Biochemist: A glutamate on one of the target's helices hydrogen-bonds to the backbone of a binder loop. The target is a glycosyl transferase family 28 C-terminal domain-containing protein from Actinomycetaceae, possibly just one domain of it.

Target: MPVALGNADLLVEQITMGIYGTTSLEAIGAGCIPIAHIDTRFRTYIEKTTGIKCPIVEAQADTLEETIATLARDKHRRESILEENKRYLALVHDGELSARALYENWISA

Starting minibinder: MSEEELFKKKVDAMRKIASKMKNKEIAELLEKSIDEAEKAYEKAISENPAASAFLAYYFGFRYFIKLKKNN

Predicted starting complex, target first:
């Protein structure tokens, strides 16, 4: 199963739940850019809690087409986004805080 | 809702999104990723039916896109 991550450029993870999961983090590590819908309140909570704006690319049903198109045509933008995502993974999820724990902390707050 | 129903619901929602796209090239990229997710799910379920909940979640929420190289 992990072979798919190494062969892909983009991951469309769920666009309805308003969170991101472990698969987004695994994708970043494999050089794949995750696209997800993340609730604005959760993005705000992440930034407030970590000091870092969540760099995961945002899309919903009505914006997914343009999001994919923009990334498909601009390799430099993809490289920049991936670097931002790798930095985020290293700073926010570096062994002490999982995506699940961050989400659960938000729900409890 | 059964795990198989959840997977099919997610696939149907993604296919509906792809069907509304005006850029045929982008729609094709997404449709291909959906086709591959369905094939992978069916193969995995046939090999390990006891893992149906995990497999429905794993494949129903993940659509991998390989972009074309320069023409």
């Amino acid at each position: 199963m992990p072979v798919a991550l190494g062969n892909a450029d983009l991951l469309v993870e769920q666009i309805t739940m308003g969170i991101y999961g472990t698969t987004s983090l695994e994708a970043i590590g494999a050089g794949c850019i995750p696209i997800a819908h993340i609730d604005t309140r959760f993005r705000t909570y992440i930034e407030k809690t970590t000091g870092i704006k969540c760099p995961i690319v945002e899309a919903q049903a009505d914006t997914l087409e343009e999001t994919i198109a923009t990334l498909a045509r601009d390799k430099h933008r993809r490289e920049s986004i991936l670097e931002e995502n790798k930095r985020y993974l290293a700073l926010v999820h570096d062994g002490e805080l999982s995506a699940r724990a961050l989400y659960e902390n938000w729900i409890s707050a | 809702m059964s795990e198989e129903e959840l997977f099919k619901k997610k696939v149907d929602a993604m296919r509906k999104i792809a069907s509304k796209m005006k850029n045929k090239e982008i729609a094709e990229l997404l449709e291909k990723s959906i086709d591959e997710a369905e094939k992978a799910y069916e193969k995995a379920i046939s090999e390990n039916p006891a893992a149906s909940a995990f497999l429905a979640y794993y494949f129903g929420f993940r659509y991998f896109i390989k972009l074309k190289k320069n023409n």

How do they meet?

Structural biologist: That glutamate is target Glu65, held by binder Lys22 and Asn23. Binder residues 63 to 65 also pair with the target strand running from Asp9 to Glu13. All structures and outcomes here are computed, without experimental confirmation.

Biochemist: What happens to binding when the binder carries alanine in place of Ile26?

Structural biologist: Predicted binding improves, so alanine is carried forward. In the binder's second helix, isoleucine touches target Glu65, Ile68 and Ala69. Alanine keeps only Ile68, which binder Leu29 now reaches too, and binder Arg62 gains a salt bridge to target Glu13. A smaller side chain may let the helices settle together.

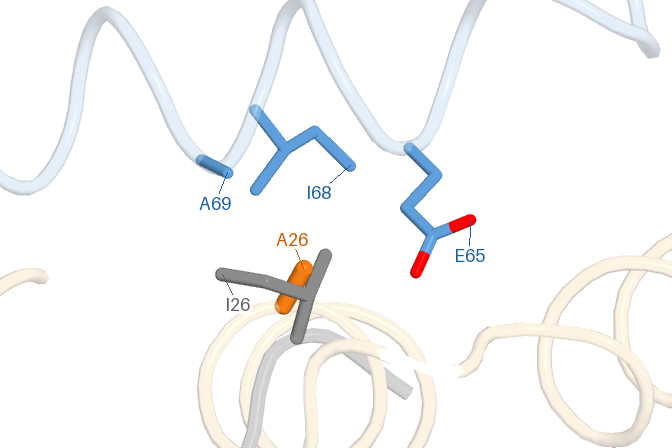
Alanine in place of Ile26 near target Glu65, Ile68 and Ala69, with the old side chain gray, the new orange and target residues blue. These views use one predicted model apiece and draw its polar contacts as dashes; the text goes by what most predictions agree on, which may be fewer bonds.

Biochemist: Would phenylalanine in place of Leu55, with valine in place of Leu67, mature affinity?

Structural biologist: No, predicted affinity stays flat. Neither residue at 55 steadily touches the target. In the binder's tail, valine loses target Arg78 but keeps Ala72 and the backbone hydrogen bond to Asp9.

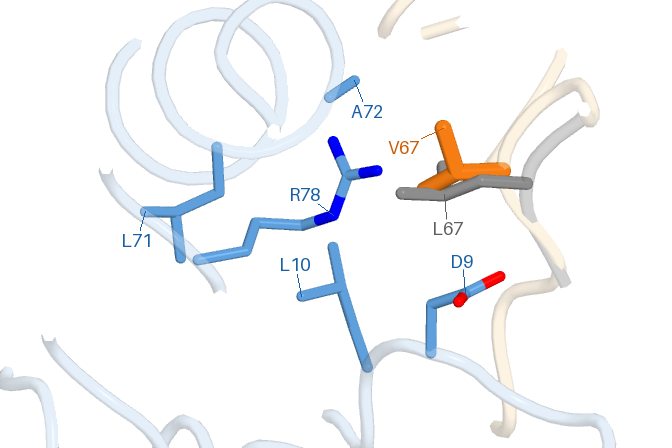
Valine in place of Leu67, near target Asp9, Ala72 and Arg78.

Biochemist: Is binding worse or better with isoleucine in place of Leu30 and glutamate in place of Phe54?

Structural biologist: Neither, by prediction. Isoleucine rests against target Ile68, which leucine only grazes, while glutamate gives up phenylalanine's contact with target Met1. These could be minor or offsetting effects.

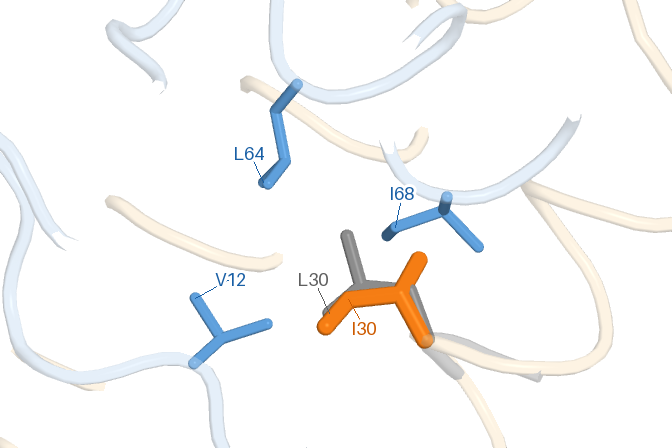
Isoleucine in place of Leu30, near target Val12, Leu64 and Ile68.

Biochemist: Does asparagine in place of Phe61, with isoleucine in place of Leu67, do anything?

Structural biologist: Not really, the pair is predicted to be neutral. Position 61 hydrogen-bonds to target Gln14 backbone to backbone, which needs no aromatic ring. Isoleucine keeps leucine's contacts and adds target Leu10.

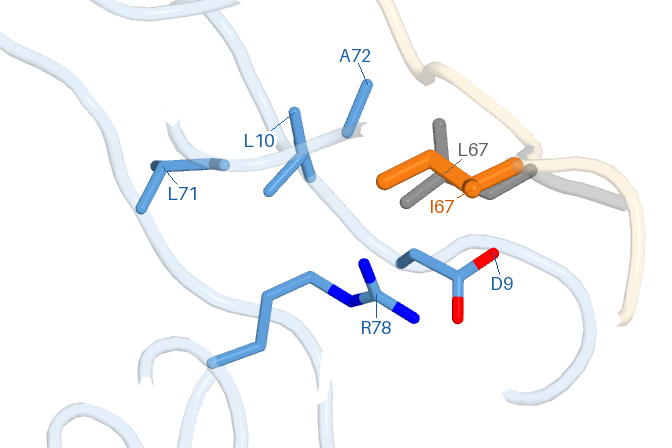
Isoleucine in place of Leu67, near target Asp9, Leu10, Ala72 and Arg78.

Biochemist: How does tryptophan in place of Glu25, with serine in place of Lys66, fare?

Structural biologist: Worse than the best design so far, in the prediction. Tryptophan reaches target Ala72 and Arg73, where glutamate only brushes Ala72. Serine trades lysine's packing against target Asn7 for a hydrogen bond to its backbone. Binder Arg62 loses its salt bridge, but neither change can be singled out.

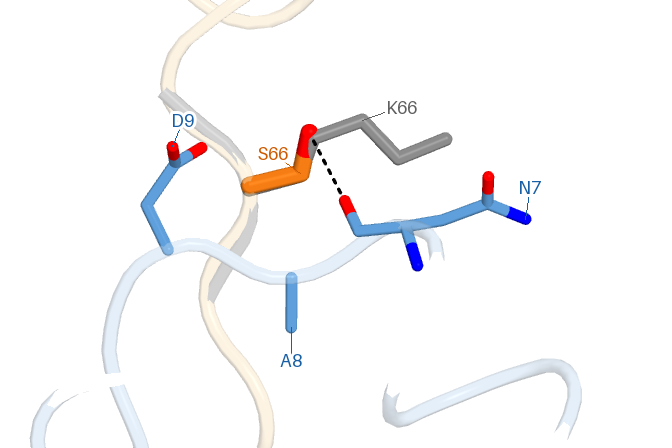
Serine in place of Lys66, near target Asn7, Ala8 and Asp9.

Biochemist: Is aspartate in place of Asn23, with asparagine in place of Phe61, an improvement?

Structural biologist: Yes, a predicted improvement, and both are carried forward. Aspartate keeps the loop's hold on target Glu65 and adds a salt bridge to target Arg73, as does binder Glu25. Asn61 preserves the backbone bond to target Gln14. Charge pairing is a plausible explanation, though the aspartate is not tested alone.

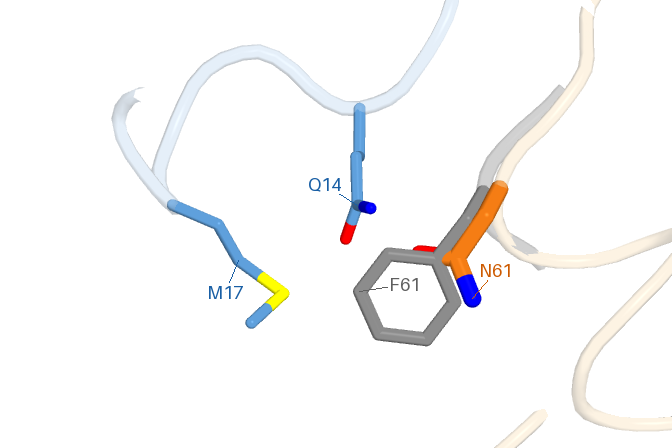
Asparagine in place of Phe61, near target Gln14 and Met17.

Biochemist: What happens with arginine in place of Met21 and isoleucine in place of Tyr58?

Structural biologist: Predicted binding deteriorates sharply, and no reliable complex emerges. Methionine lies against target Leu64 and Glu65, while tyrosine only skims target Thr23. A charge beside that leucine may be costly, but either change could be responsible.

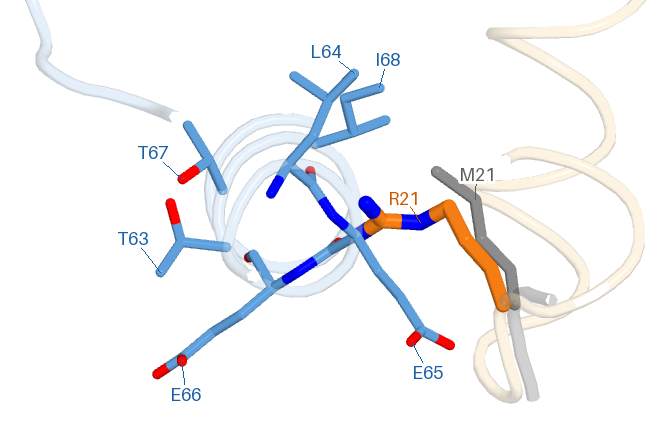
Arginine in place of Met21, laid onto the earlier design's pose near target Leu64, Glu65 and Ile68.

Biochemist: Would serine in place of Asp23, with glutamine in place of Asn61, mature affinity?

Structural biologist: No, it erodes predicted affinity. Glutamine meets target Gln14 just as asparagine does. Serine holds target Glu65 but cannot form the salt bridge to Arg73, which again suggests that negative charge helps here.

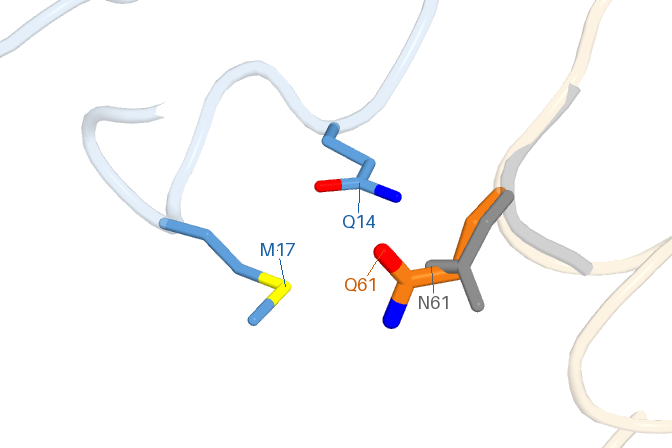
Glutamine in place of Asn61, near target Gln14 and Met17.

Biochemist: Is it worse or better with phenylalanine in place of Ile65 and lysine in place of Leu67?

Structural biologist: Much worse, by prediction, with no dependable placement of the binder. Ile65 pairs with the backbone of target Asp9 and Leu10 and nestles against Leu10 and Ile68. A ring may crowd that space, and lysine may repel target Arg78.

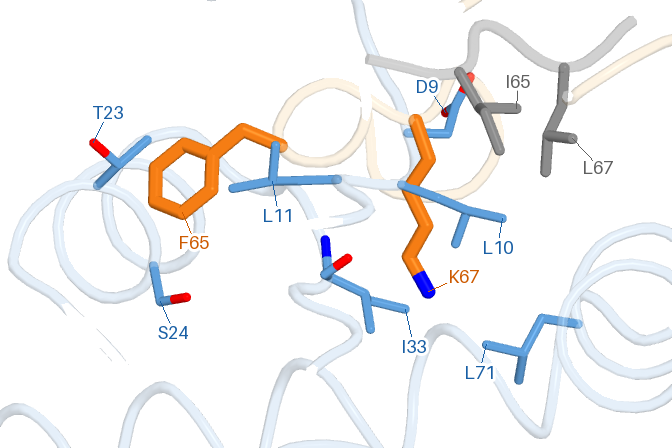
Phenylalanine in place of Ile65 and lysine in place of Leu67, laid onto the earlier design's pose near target Asp9, Leu10 and Leu71.

Biochemist: Does tyrosine in place of Phe64, with isoleucine in place of Leu67, do anything?

Structural biologist: Little, as modelled. Either ring on the binder's strand covers target Leu5, Ala8 and Leu11, so the hydroxyl seems tolerated. Isoleucine again adds target Leu10.

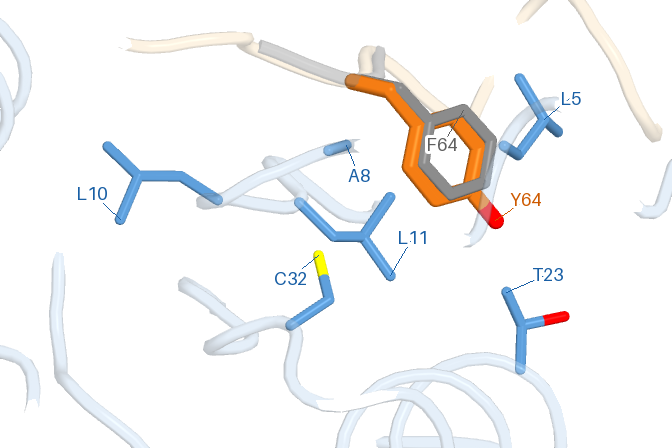
Tyrosine in place of Phe64, near target Leu5, Ala8 and Leu11.

Biochemist: How does phenylalanine in place of Met21, with serine in place of Arg62, fare?

Structural biologist: It is predicted to fare better, and both changes stay. Phenylalanine keeps target Leu64 and Glu65 and extends to Ile68, perhaps covering that hydrophobic patch more fully. Serine largely gives up arginine's contacts with target Leu11 and Thr23, while binder Tyr58 now meets target Pro2 and Thr23. The credit cannot be divided.

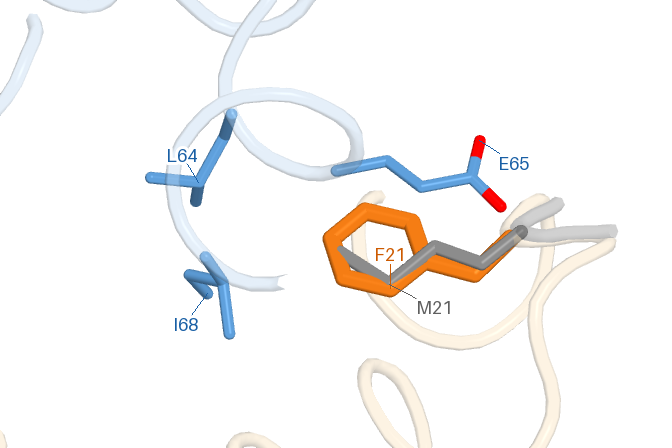
Phenylalanine in place of Met21, near target Leu64, Glu65 and Ile68.

Biochemist: Is leucine in place of Ile17, with tyrosine in place of Asp23, an improvement?

Structural biologist: No, a large predicted step backward, leaving the pose uncertain. Ile17, in the binder's first helix, touches target Ala61, and leucine's different branching may fit poorly. Tyrosine adds bulk and removes the charge that pairs with target Arg73.

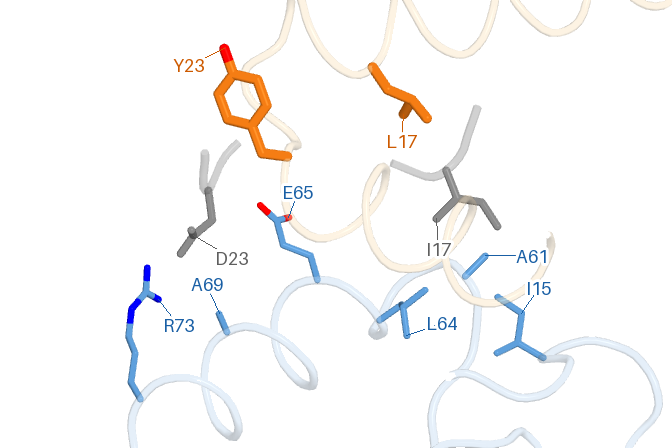
Leucine in place of Ile17 and tyrosine in place of Asp23, laid onto the earlier design's pose near target Ala61, Glu65 and Arg73.

Biochemist: What happens with tyrosine in place of Phe21 and leucine in place of Tyr57?

Structural biologist: Predicted binding stays level. The new tyrosine loses target Leu64 and Ile68 but hydrogen-bonds to the backbone of Glu65, possibly an even trade. Position 57 loses only a faint contact with target Met17.

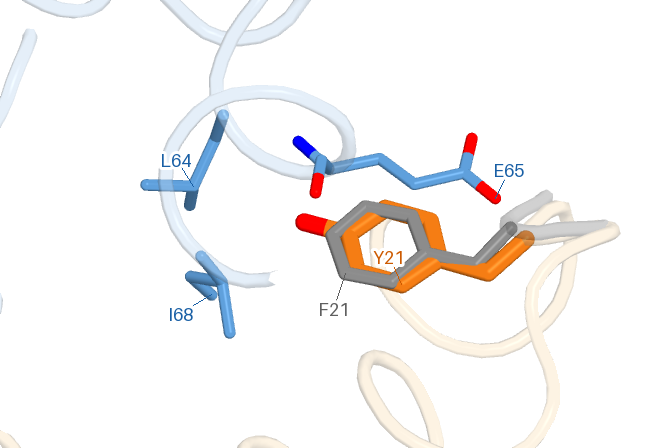
Tyrosine in place of Phe21, near target Leu64, Glu65 and Ile68.

Biochemist: Would tryptophan in place of Ile65, with aspartate in place of Leu67, mature affinity?

Structural biologist: No, predicted affinity falls steeply, without a trustworthy pose. Tryptophan may be too large beside target Leu10, and aspartate puts like charge near target Asp9. As with phenylalanine and lysine, bulk and charge arrive together, so either could be at fault.

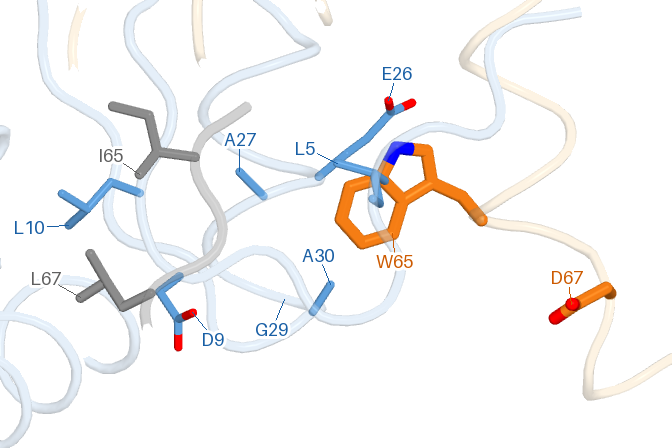
Tryptophan in place of Ile65 and aspartate in place of Leu67, laid onto the earlier design's pose near target Leu5, Asp9 and Leu10.

Biochemist: Is binding worse or better with proline in place of Glu25?

Structural biologist: Far worse, in the prediction, and the binder finds no convincing position. Proline removes a salt bridge to target Arg73 and, lacking an amide hydrogen, may also distort the binder's second helix.

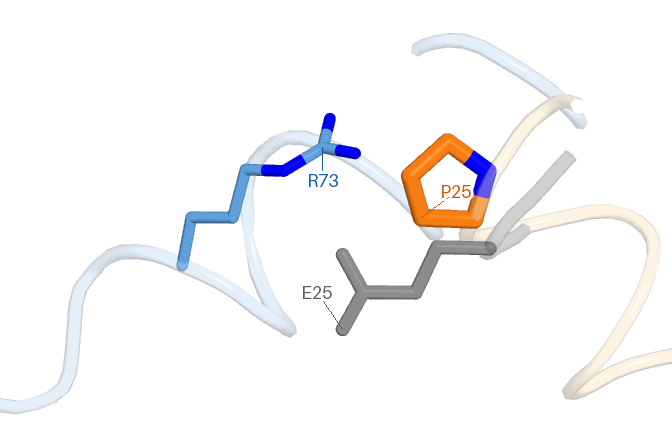
Proline in place of Glu25, laid onto the earlier design's pose near target Arg73.

Biochemist: Does glutamate in place of Asp23, with tyrosine in place of Phe59, do anything?

Structural biologist: Not really, it is computed to be neutral. Glutamate still pairs with target Arg73 but approaches the like charge of target Glu65, and binder Glu25 loses its bridge. That loss without a net penalty suggests proline's trouble goes beyond charge. Tyrosine firms up a marginal contact with target Pro2.

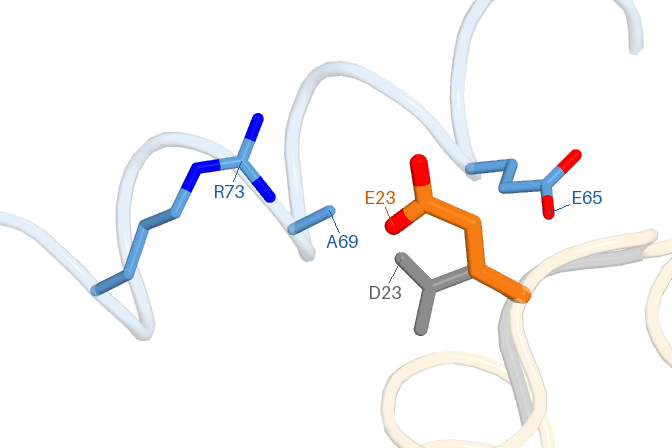
Glutamate in place of Asp23, near target Glu65, Ala69 and Arg73.

Biochemist: How does methionine in place of Leu30 fare?

Structural biologist: About equally, by prediction. It keeps target Ile68 and reaches Val12 too, but the extra contact brings no evident gain.

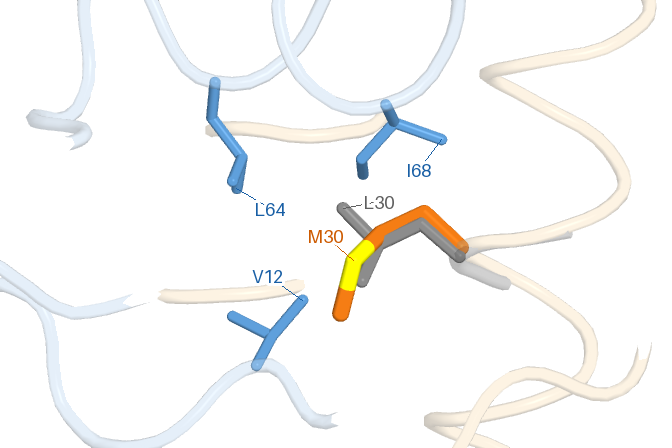
Methionine in place of Leu30, near target Val12, Leu64 and Ile68.

Biochemist: Is glutamate in place of Lys22, with leucine in place of Ala26, an improvement?

Structural biologist: No, a predicted step backward. Position 22 keeps its backbone bond to target Glu65, but leucine loses target Ile68, and binder Asp23 and Glu25 both part from target Arg73. Bulk at 26 may hold the helices apart, as suspected for isoleucine, though the new acid could also repel Glu65.

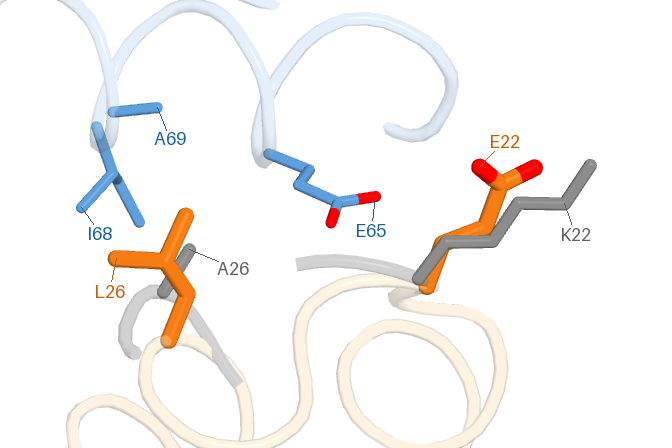
Glutamate in place of Lys22 and leucine in place of Ala26, near target Glu65, Ile68 and Ala69.

Biochemist: What happens with isoleucine in place of Leu30 and glutamine in place of Tyr57?

Structural biologist: Predicted binding stays level. Isoleucine meets target Ile68 as leucine does, and glutamine sheds only a glancing contact with target Met17.

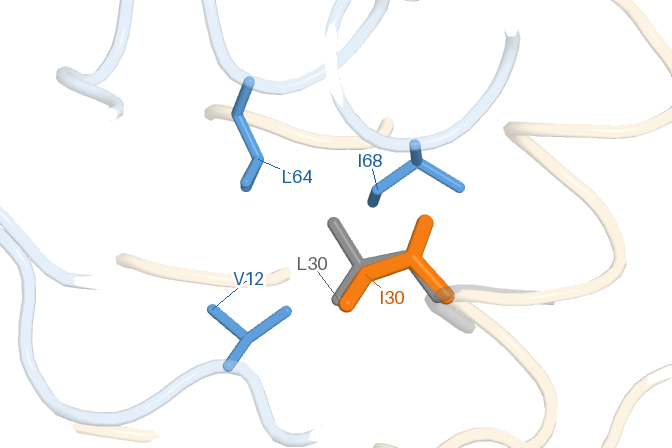
Isoleucine in place of Leu30, near target Val12, Leu64 and Ile68.

Biochemist: Which design comes out best?

Structural biologist: The one carrying Phe21, Asp23, Ala26, Asn61 and Ser62. It is predicted to bind far better than the start, with a confidently modelled interface.

Final design: MSEEELFKKKVDAMRKIASKFKDKEAAELLEKSIDEAEKAYEKAISENPAASAFLAYYFGNSYFIKLKKNN

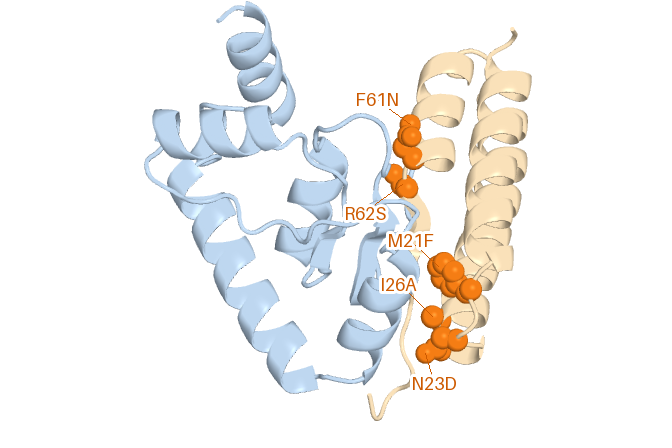
The whole final complex, with the target pale blue, the binder pale orange and side chains that differ from the start as orange spheres.

Biochemist: What does this target want from a binder?

Structural biologist: The predictions favor a strand that pairs with the target's backbone, with an aromatic at binder 64 over target Leu5 and Leu11, isoleucine at 65 against target Leu10, and a branched hydrophobic residue at 67. Against the target's helix, they favor an aromatic at binder 21, small alanine at 26, and acids at 23 and 25 facing target Arg73, while the loop backbone holds target Glu65. Binder 30 accepts several hydrophobic side chains, and 57 and 61 seem permissive.

They disfavor proline at binder 25 and, judging from paired changes, a large ring at 65 with charge at 67, arginine at 21, serine or tyrosine at 23, and bulk at 26.